The target was a DUF3047 domain-containing protein from bacteria, possibly one domain of a longer chain: MPLARWSTDSAEIVERIAFRLRAEAPANSRLLLWARHGRSVLLHLTSLRVSIRNGWLLANLLVETEPTGRRLLQFVLYLGDDGDSDGTRAGATIHTDSREGGQLVQLWGEDLQRAVWDGVLDIVEGSLHLAESRHRGLPLSLLGFSCSGNQLHVDIQAGEGA

The starting design was a 68-residue minibinder: MRRRIERRRVGENEIEYEIEIDDDYVKVEIYFKNPRTGTPYRFTLRFGRDFRYFVFRFLDRILRYVER

The predicted pose of the binder on its target:
Amino acid sequence: MPLARWSTDSAEIVERIAFRLRAEAPANSRLLLWARHGRSVLLHLTSLRVSIRNGWLLANLLVETEPTGRRLLQFVLYLGDDGDSDGTRAGATIHTDSREGGQLVQLWGEDLQRAVWDGVLDIVEGSLHLAESRHRGLPLSLLGFSCSGNQLHVDIQAGEGA
Amino acid sequence: MRRRIERRRVGENEIEYEIEIDDDYVKVEIYFKNPRTGTPYRFTLRFGRDFRYFVFRFLDRILRYVER
């Protein structure tokens, strides 16, 4: 049965995460204002960077509030490398270098992490559409995704037994 | 170990999924057809236990896709 691997570099992942961050706020500027619970946060979209390492996807974003100032948040996703067959170590966390960054994570971390994860899921969905186009009519199985070679990989099997 | 098997019909579409939660991992199996092309999709995904939020997020996204 055909196995197809679809691989994506950091530039496209940045684009998808930025798209998801913009979807939560209507601004077209370099700064996005998120507001909820009587509080607001500014997102510096031009600061968004994605680094891909064996097993890891790292997204860095400058985030700013009045009480905390501008703080760098690092969204760390362990997705596994080619040798991580069971994914039991998969996880997501947000790193910060300060107590004030911790306050940002407490208030906004889940929503920001959701946008990061949704960007990754956009890549997975896109890979499935490409695989469907290439393997017309065959059933498709998503076997998993991983990070290696500075790329995010989506492994898709086409055909019966997938 | 906990298992939840659910089969749903959204319009003319049907999605079936099974979620298995263990002390160490969360596993999800999802079957559905692409509503535009009819292509059968089968997802078998396994993540560490701390990733269960994202598994449910992924499932929610599939359900919304099938509804459209």

The site combined strands and helices. The binder's fourth strand paired with the target backbone at L140 and L142, near E132, while the binder's helix lay against a helical stretch of the target that included R114, W117, D118, L121, D122 and E125. All structures and outcomes here are computed predictions, and real binding may differ. Each trial made one substitution in the binder and was compared with the current lead, initially the starting design.

In trial 1, T39→E, predicted recognition of the target was poorer. T39, on the fourth strand, had hydrogen-bonded to target E132 and packed against E132 and L140. The variant could not be placed reliably, plausibly because glutamate brought extra length and a negative charge next to an acid.

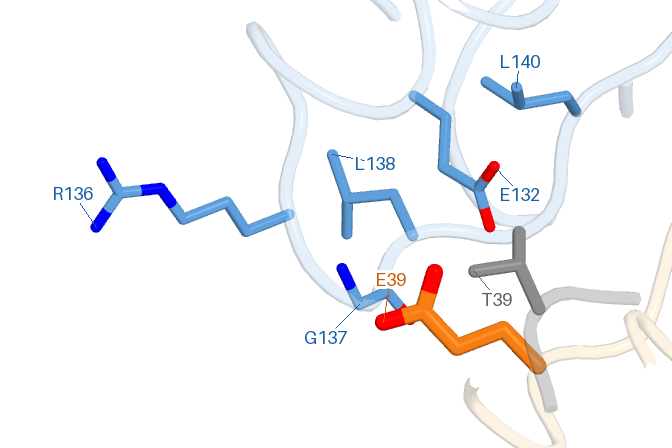
T39→E laid onto the lead's pose near target E132 and L140, with the old side chain gray, the new one orange and target residues blue. These views use one predicted model apiece and draw its polar contacts as dashes; the description keeps to bonds found in a majority of the models.

Under R42→E, trial 2, modelled binding was impaired. R42, on the same strand, had paired its backbone with target L140 and L142 and hydrogen-bonded to S141. No dependable pose emerged. Glutamate can make the same backbone bonds, so the charge reversal or loss of the S141 bond was the likelier cause.

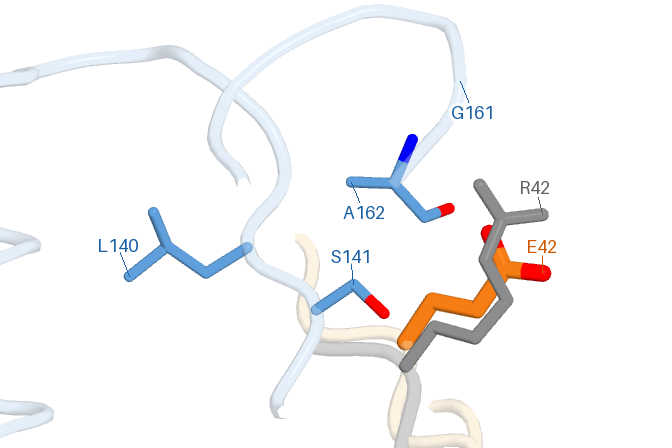
R42→E with target L140, S141 and A162.

With F47→Y in trial 3, predicted binding held steady. Further along the strand, tyrosine kept phenylalanine's packing against target A90 and F145 and also reached G87. The hydroxyl seemed to fit without adding much, and F47 stayed.

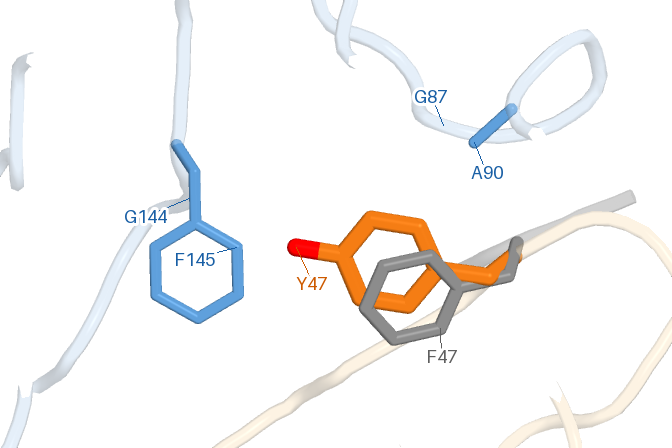
F47→Y with target G87, A90 and F145.

Trial 4, R57→Q, improved predicted affinity. In the binder's helix, R57 had formed a salt bridge with target D118 but pressed against the like charge of R114. Glutamine hydrogen-bonded to D118 and the R114 backbone and packed on R114 and W117, while binder R61 gained a salt bridge to D118. A neutral side chain probably relieved repulsion while keeping a polar link. This became the current lead.

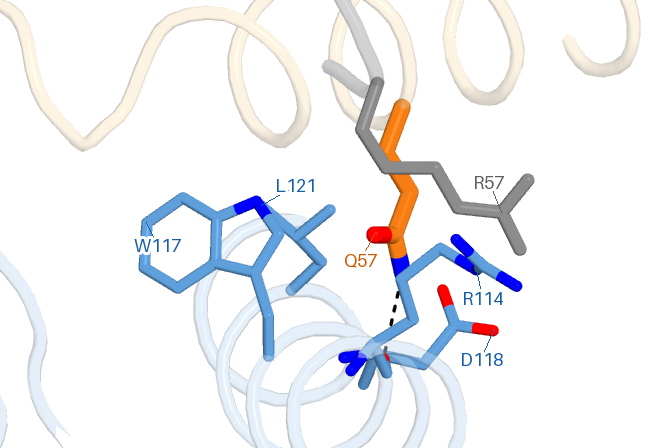
R57→Q with target R114, W117 and D118.

In the F54→D variant, trial 5, computed recognition was far poorer. F54, also in the helix, had packed on target A92, Q113 and W117, with a backbone hydrogen bond to W117. Aspartate gave no trustworthy pose. A short, charged group would presumably cover this largely nonpolar patch badly and be costly to bury.

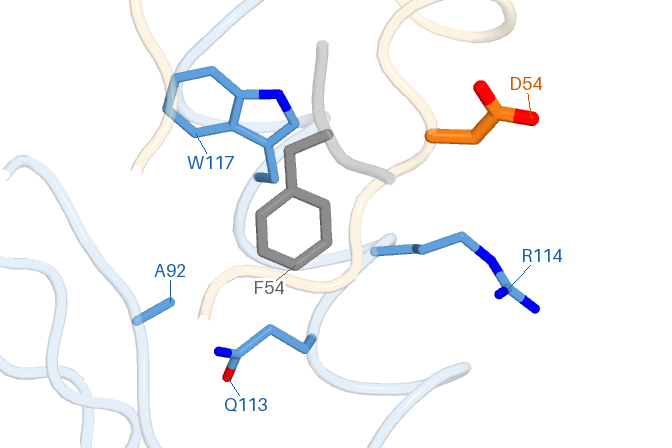
F54→D laid onto the lead's pose near target A92, Q113 and W117.

Under R61→V, trial 6, binding was predicted to suffer. Although close to positively charged target R20, this helix arginine had formed salt bridges with D118, D122 and E125, bonded to the D118 backbone and packed on L121 and D122. The variant's placement was uncertain, likely because valine had neither the reach nor the charge to engage those acids.

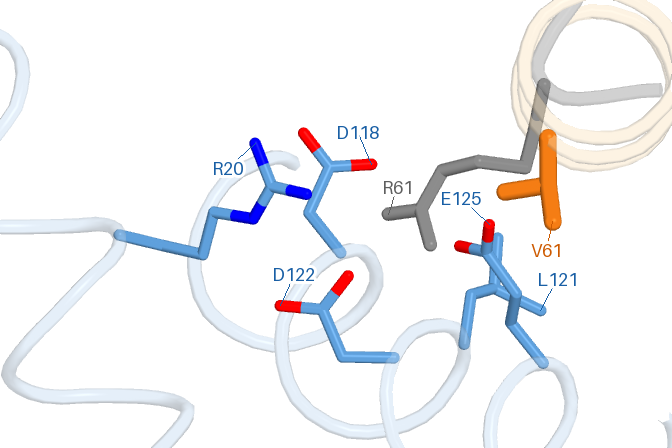
R61→V with target R20, D118, D122 and E125.

For D50→Q in trial 7, modelled binding deteriorated. D50, in the loop before the helix, had no consistent contact with the target, yet the variant lacked a reliable pose. The contacts did not explain this, though aspartate might have helped shape the loop.

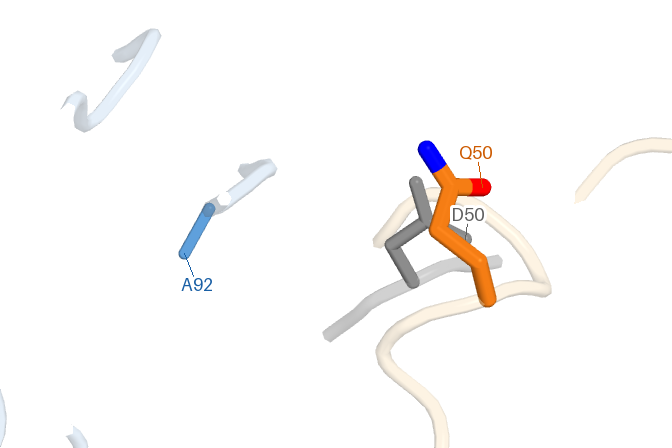
D50→Q with target A92.

Trial 8, T39→H, brought a large decline in predicted affinity. Histidine replaced the threonine that had bonded to target E132 and packed on L140, and no convincing complex resulted. Since glutamate had also fared badly, charge alone seemed an insufficient explanation, and the position probably suited a compact hydrogen-bond donor.

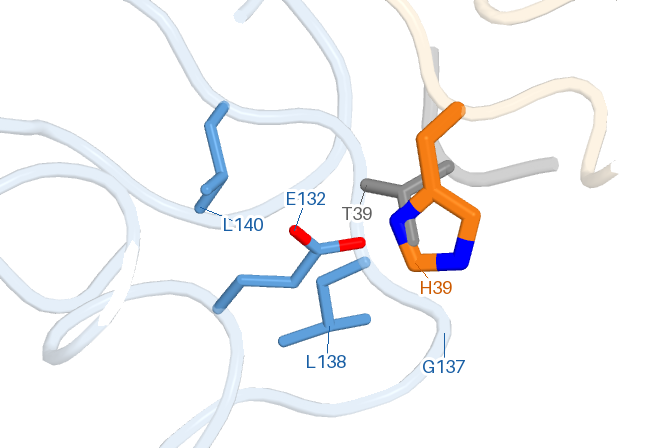
T39→H laid onto the lead's pose near target E132 and L140.

With G48→V in trial 9, predicted recognition was about equal to the lead's. At this strand position, valine kept the backbone hydrogen bond to target A90 and added packing on R89 and A90. The backbone pairing may have mattered more than the side chain, and glycine was retained.

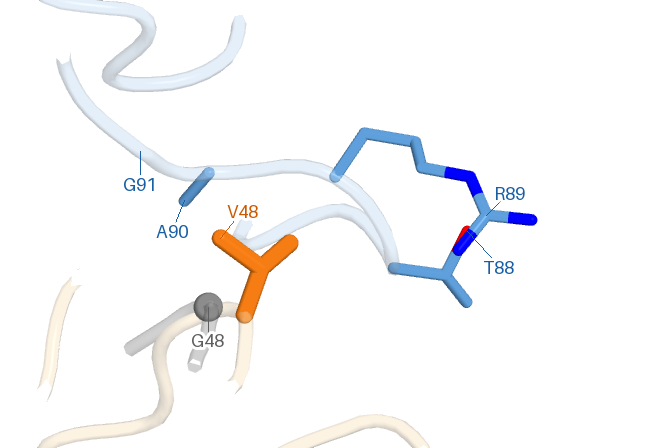
G48→V with target R89 and A90.

Under F43→K, trial 10, computed binding was severely impaired. From the fourth strand, F43 had rested on target L128 and L142. The variant could not be positioned with confidence, probably because lysine traded a broad nonpolar face for a charge that leucines cannot satisfy.

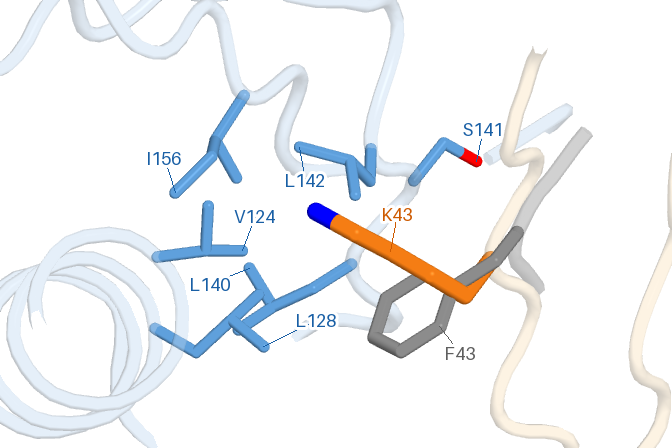
F43→K laid onto the lead's pose near target L128 and L142.

For F54→M in trial 11, predicted binding improved. Methionine kept the packing on target A92, Q113 and W117 and the backbone bond to W117. Elsewhere, binder Y41 gained packing on E132 and binder F51 on T93, while binder F47 lost F145. Unlike aspartate, methionine preserved the nonpolar character, and its flexibility may have let the interface settle, although its own contacts did not explain the gain. M54 was carried forward.

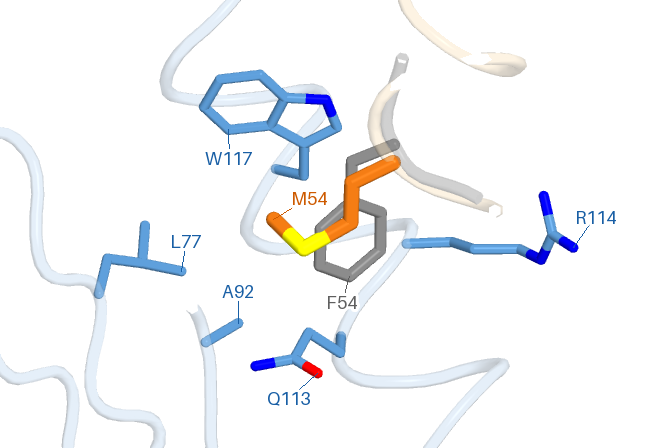
F54→M with target A92, Q113 and W117.

Trial 12, Y53→W, raised predicted affinity over the current lead. In the helix, tyrosine had packed on target E110, Q113 and R114 and hydrogen-bonded to Q113. Tryptophan gave up E110 and that bond, but kept the other packing and reached A92 and W117. Binder T44 and L45 gained contacts with L142 and binder M54 with G91, while binder F51 lost T93. The larger ring probably covered the patch around W117 more fully, and it was kept.

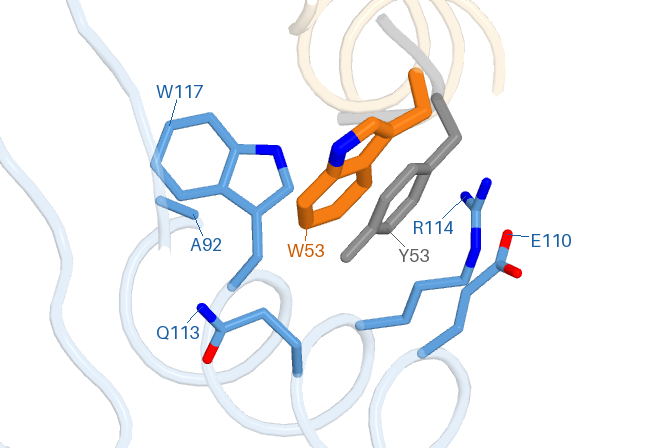
Y53→W with target A92, Q113, R114 and W117.

In the Y65→F variant, trial 13, modelled recognition matched the lead's. Late in the helix, tyrosine had only grazed target E125 and H129, and phenylalanine just brushed H129. The hydroxyl apparently contributed little in this design, and Y65 remained.

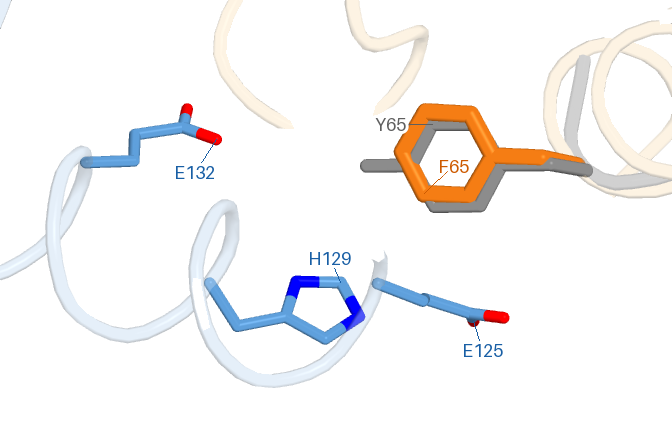
Y65→F with target E125 and H129.

Under F51→M, trial 14, predicted binding was impaired. Both side chains packed from the loop onto target G91 and A92, but binder F58 lost its contact with L142. A rigid, flat ring may have suited these small residues better, though the contacts offered only a partial explanation.

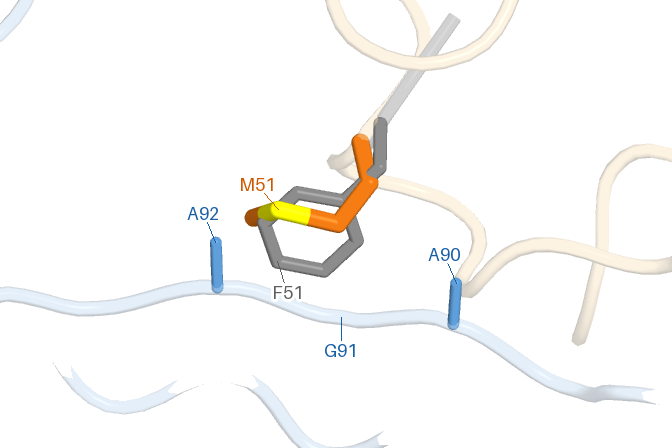
F51→M with target G91 and A92.

With N34→R in trial 15, computed binding improved. On the binder's third strand, asparagine had hydrogen-bonded to target E132, whereas arginine packed against it and formed a salt bridge. Binder Y65 also gained packing on E125 and L128, and binder R68 a salt bridge with E125. A long, positive side chain plausibly complemented this acidic edge, and the variant became the current lead.

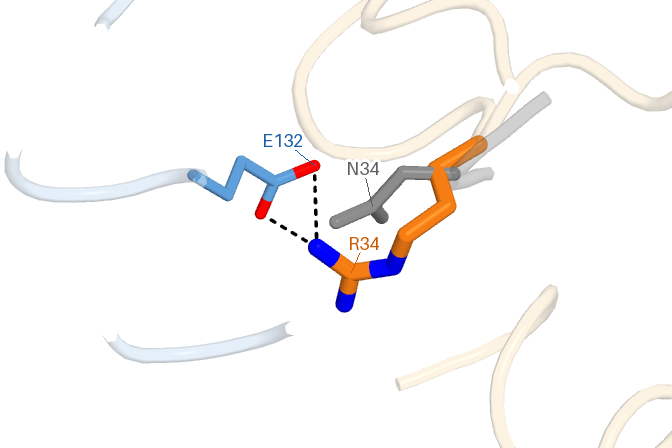
N34→R with target E132.

Trial 16, R36→K, left predicted affinity essentially unchanged. Neither side chain made lasting contact with the target from this loop, and the charge was conserved, which probably explained the tolerance. R36 stayed.

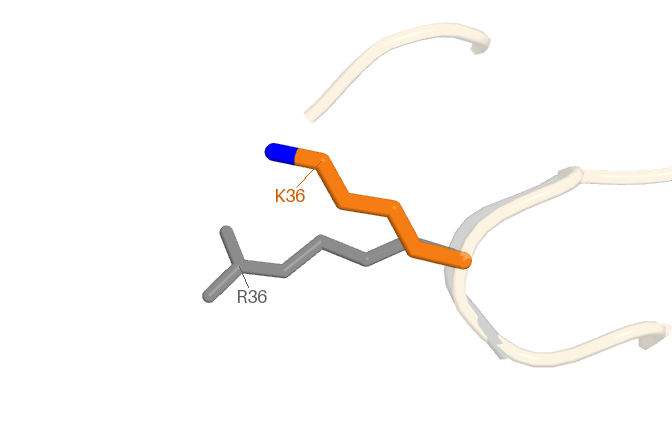
R36→K, with no target residue close enough to be drawn.

The best design carried N34→R, Y53→W, F54→M and R57→Q. It was predicted to bind far better than the starting design, with a confidently modelled interface: MRRRIERRRVGENEIEYEIEIDDDYVKVEIYFKRPRTGTPYRFTLRFGRDFRWMVFQFLDRILRYVER

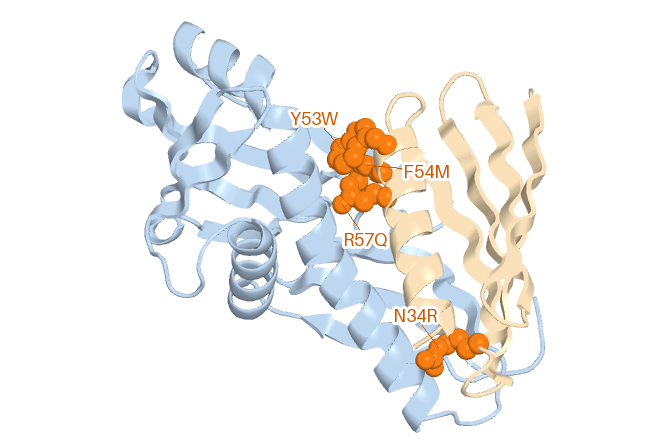
The final complex, with the target pale blue, the binder pale orange and side chains that differ from the start as orange spheres.

Against this target, the predictions favor a binder strand that pairs through positions 40 and 42 with target L140 and L142, and through 46 and 48 with A90. They favor nonpolar cover alongside it: phenylalanine at binder 43 against the target's leucines, an aromatic ring at 47, phenylalanine at 51 over G91 and A92, and tryptophan at 53 with methionine at 54 around W117.

Among polar binder positions, they favor arginine at 34 and a compact threonine at 39 for target E132, arginine at 61 for D118, D122 and E125, and neutral glutamine at 57, where target R114 lies beside D118. Binder positions 36, 47, 48 and 65 tolerated the substitutions tried. The predictions argue against burying charge at 43 or 54, enlarging 39, reversing the charge at 42, removing it at 61, and assuming that a residue such as D50 is free to change because it makes no steady contact.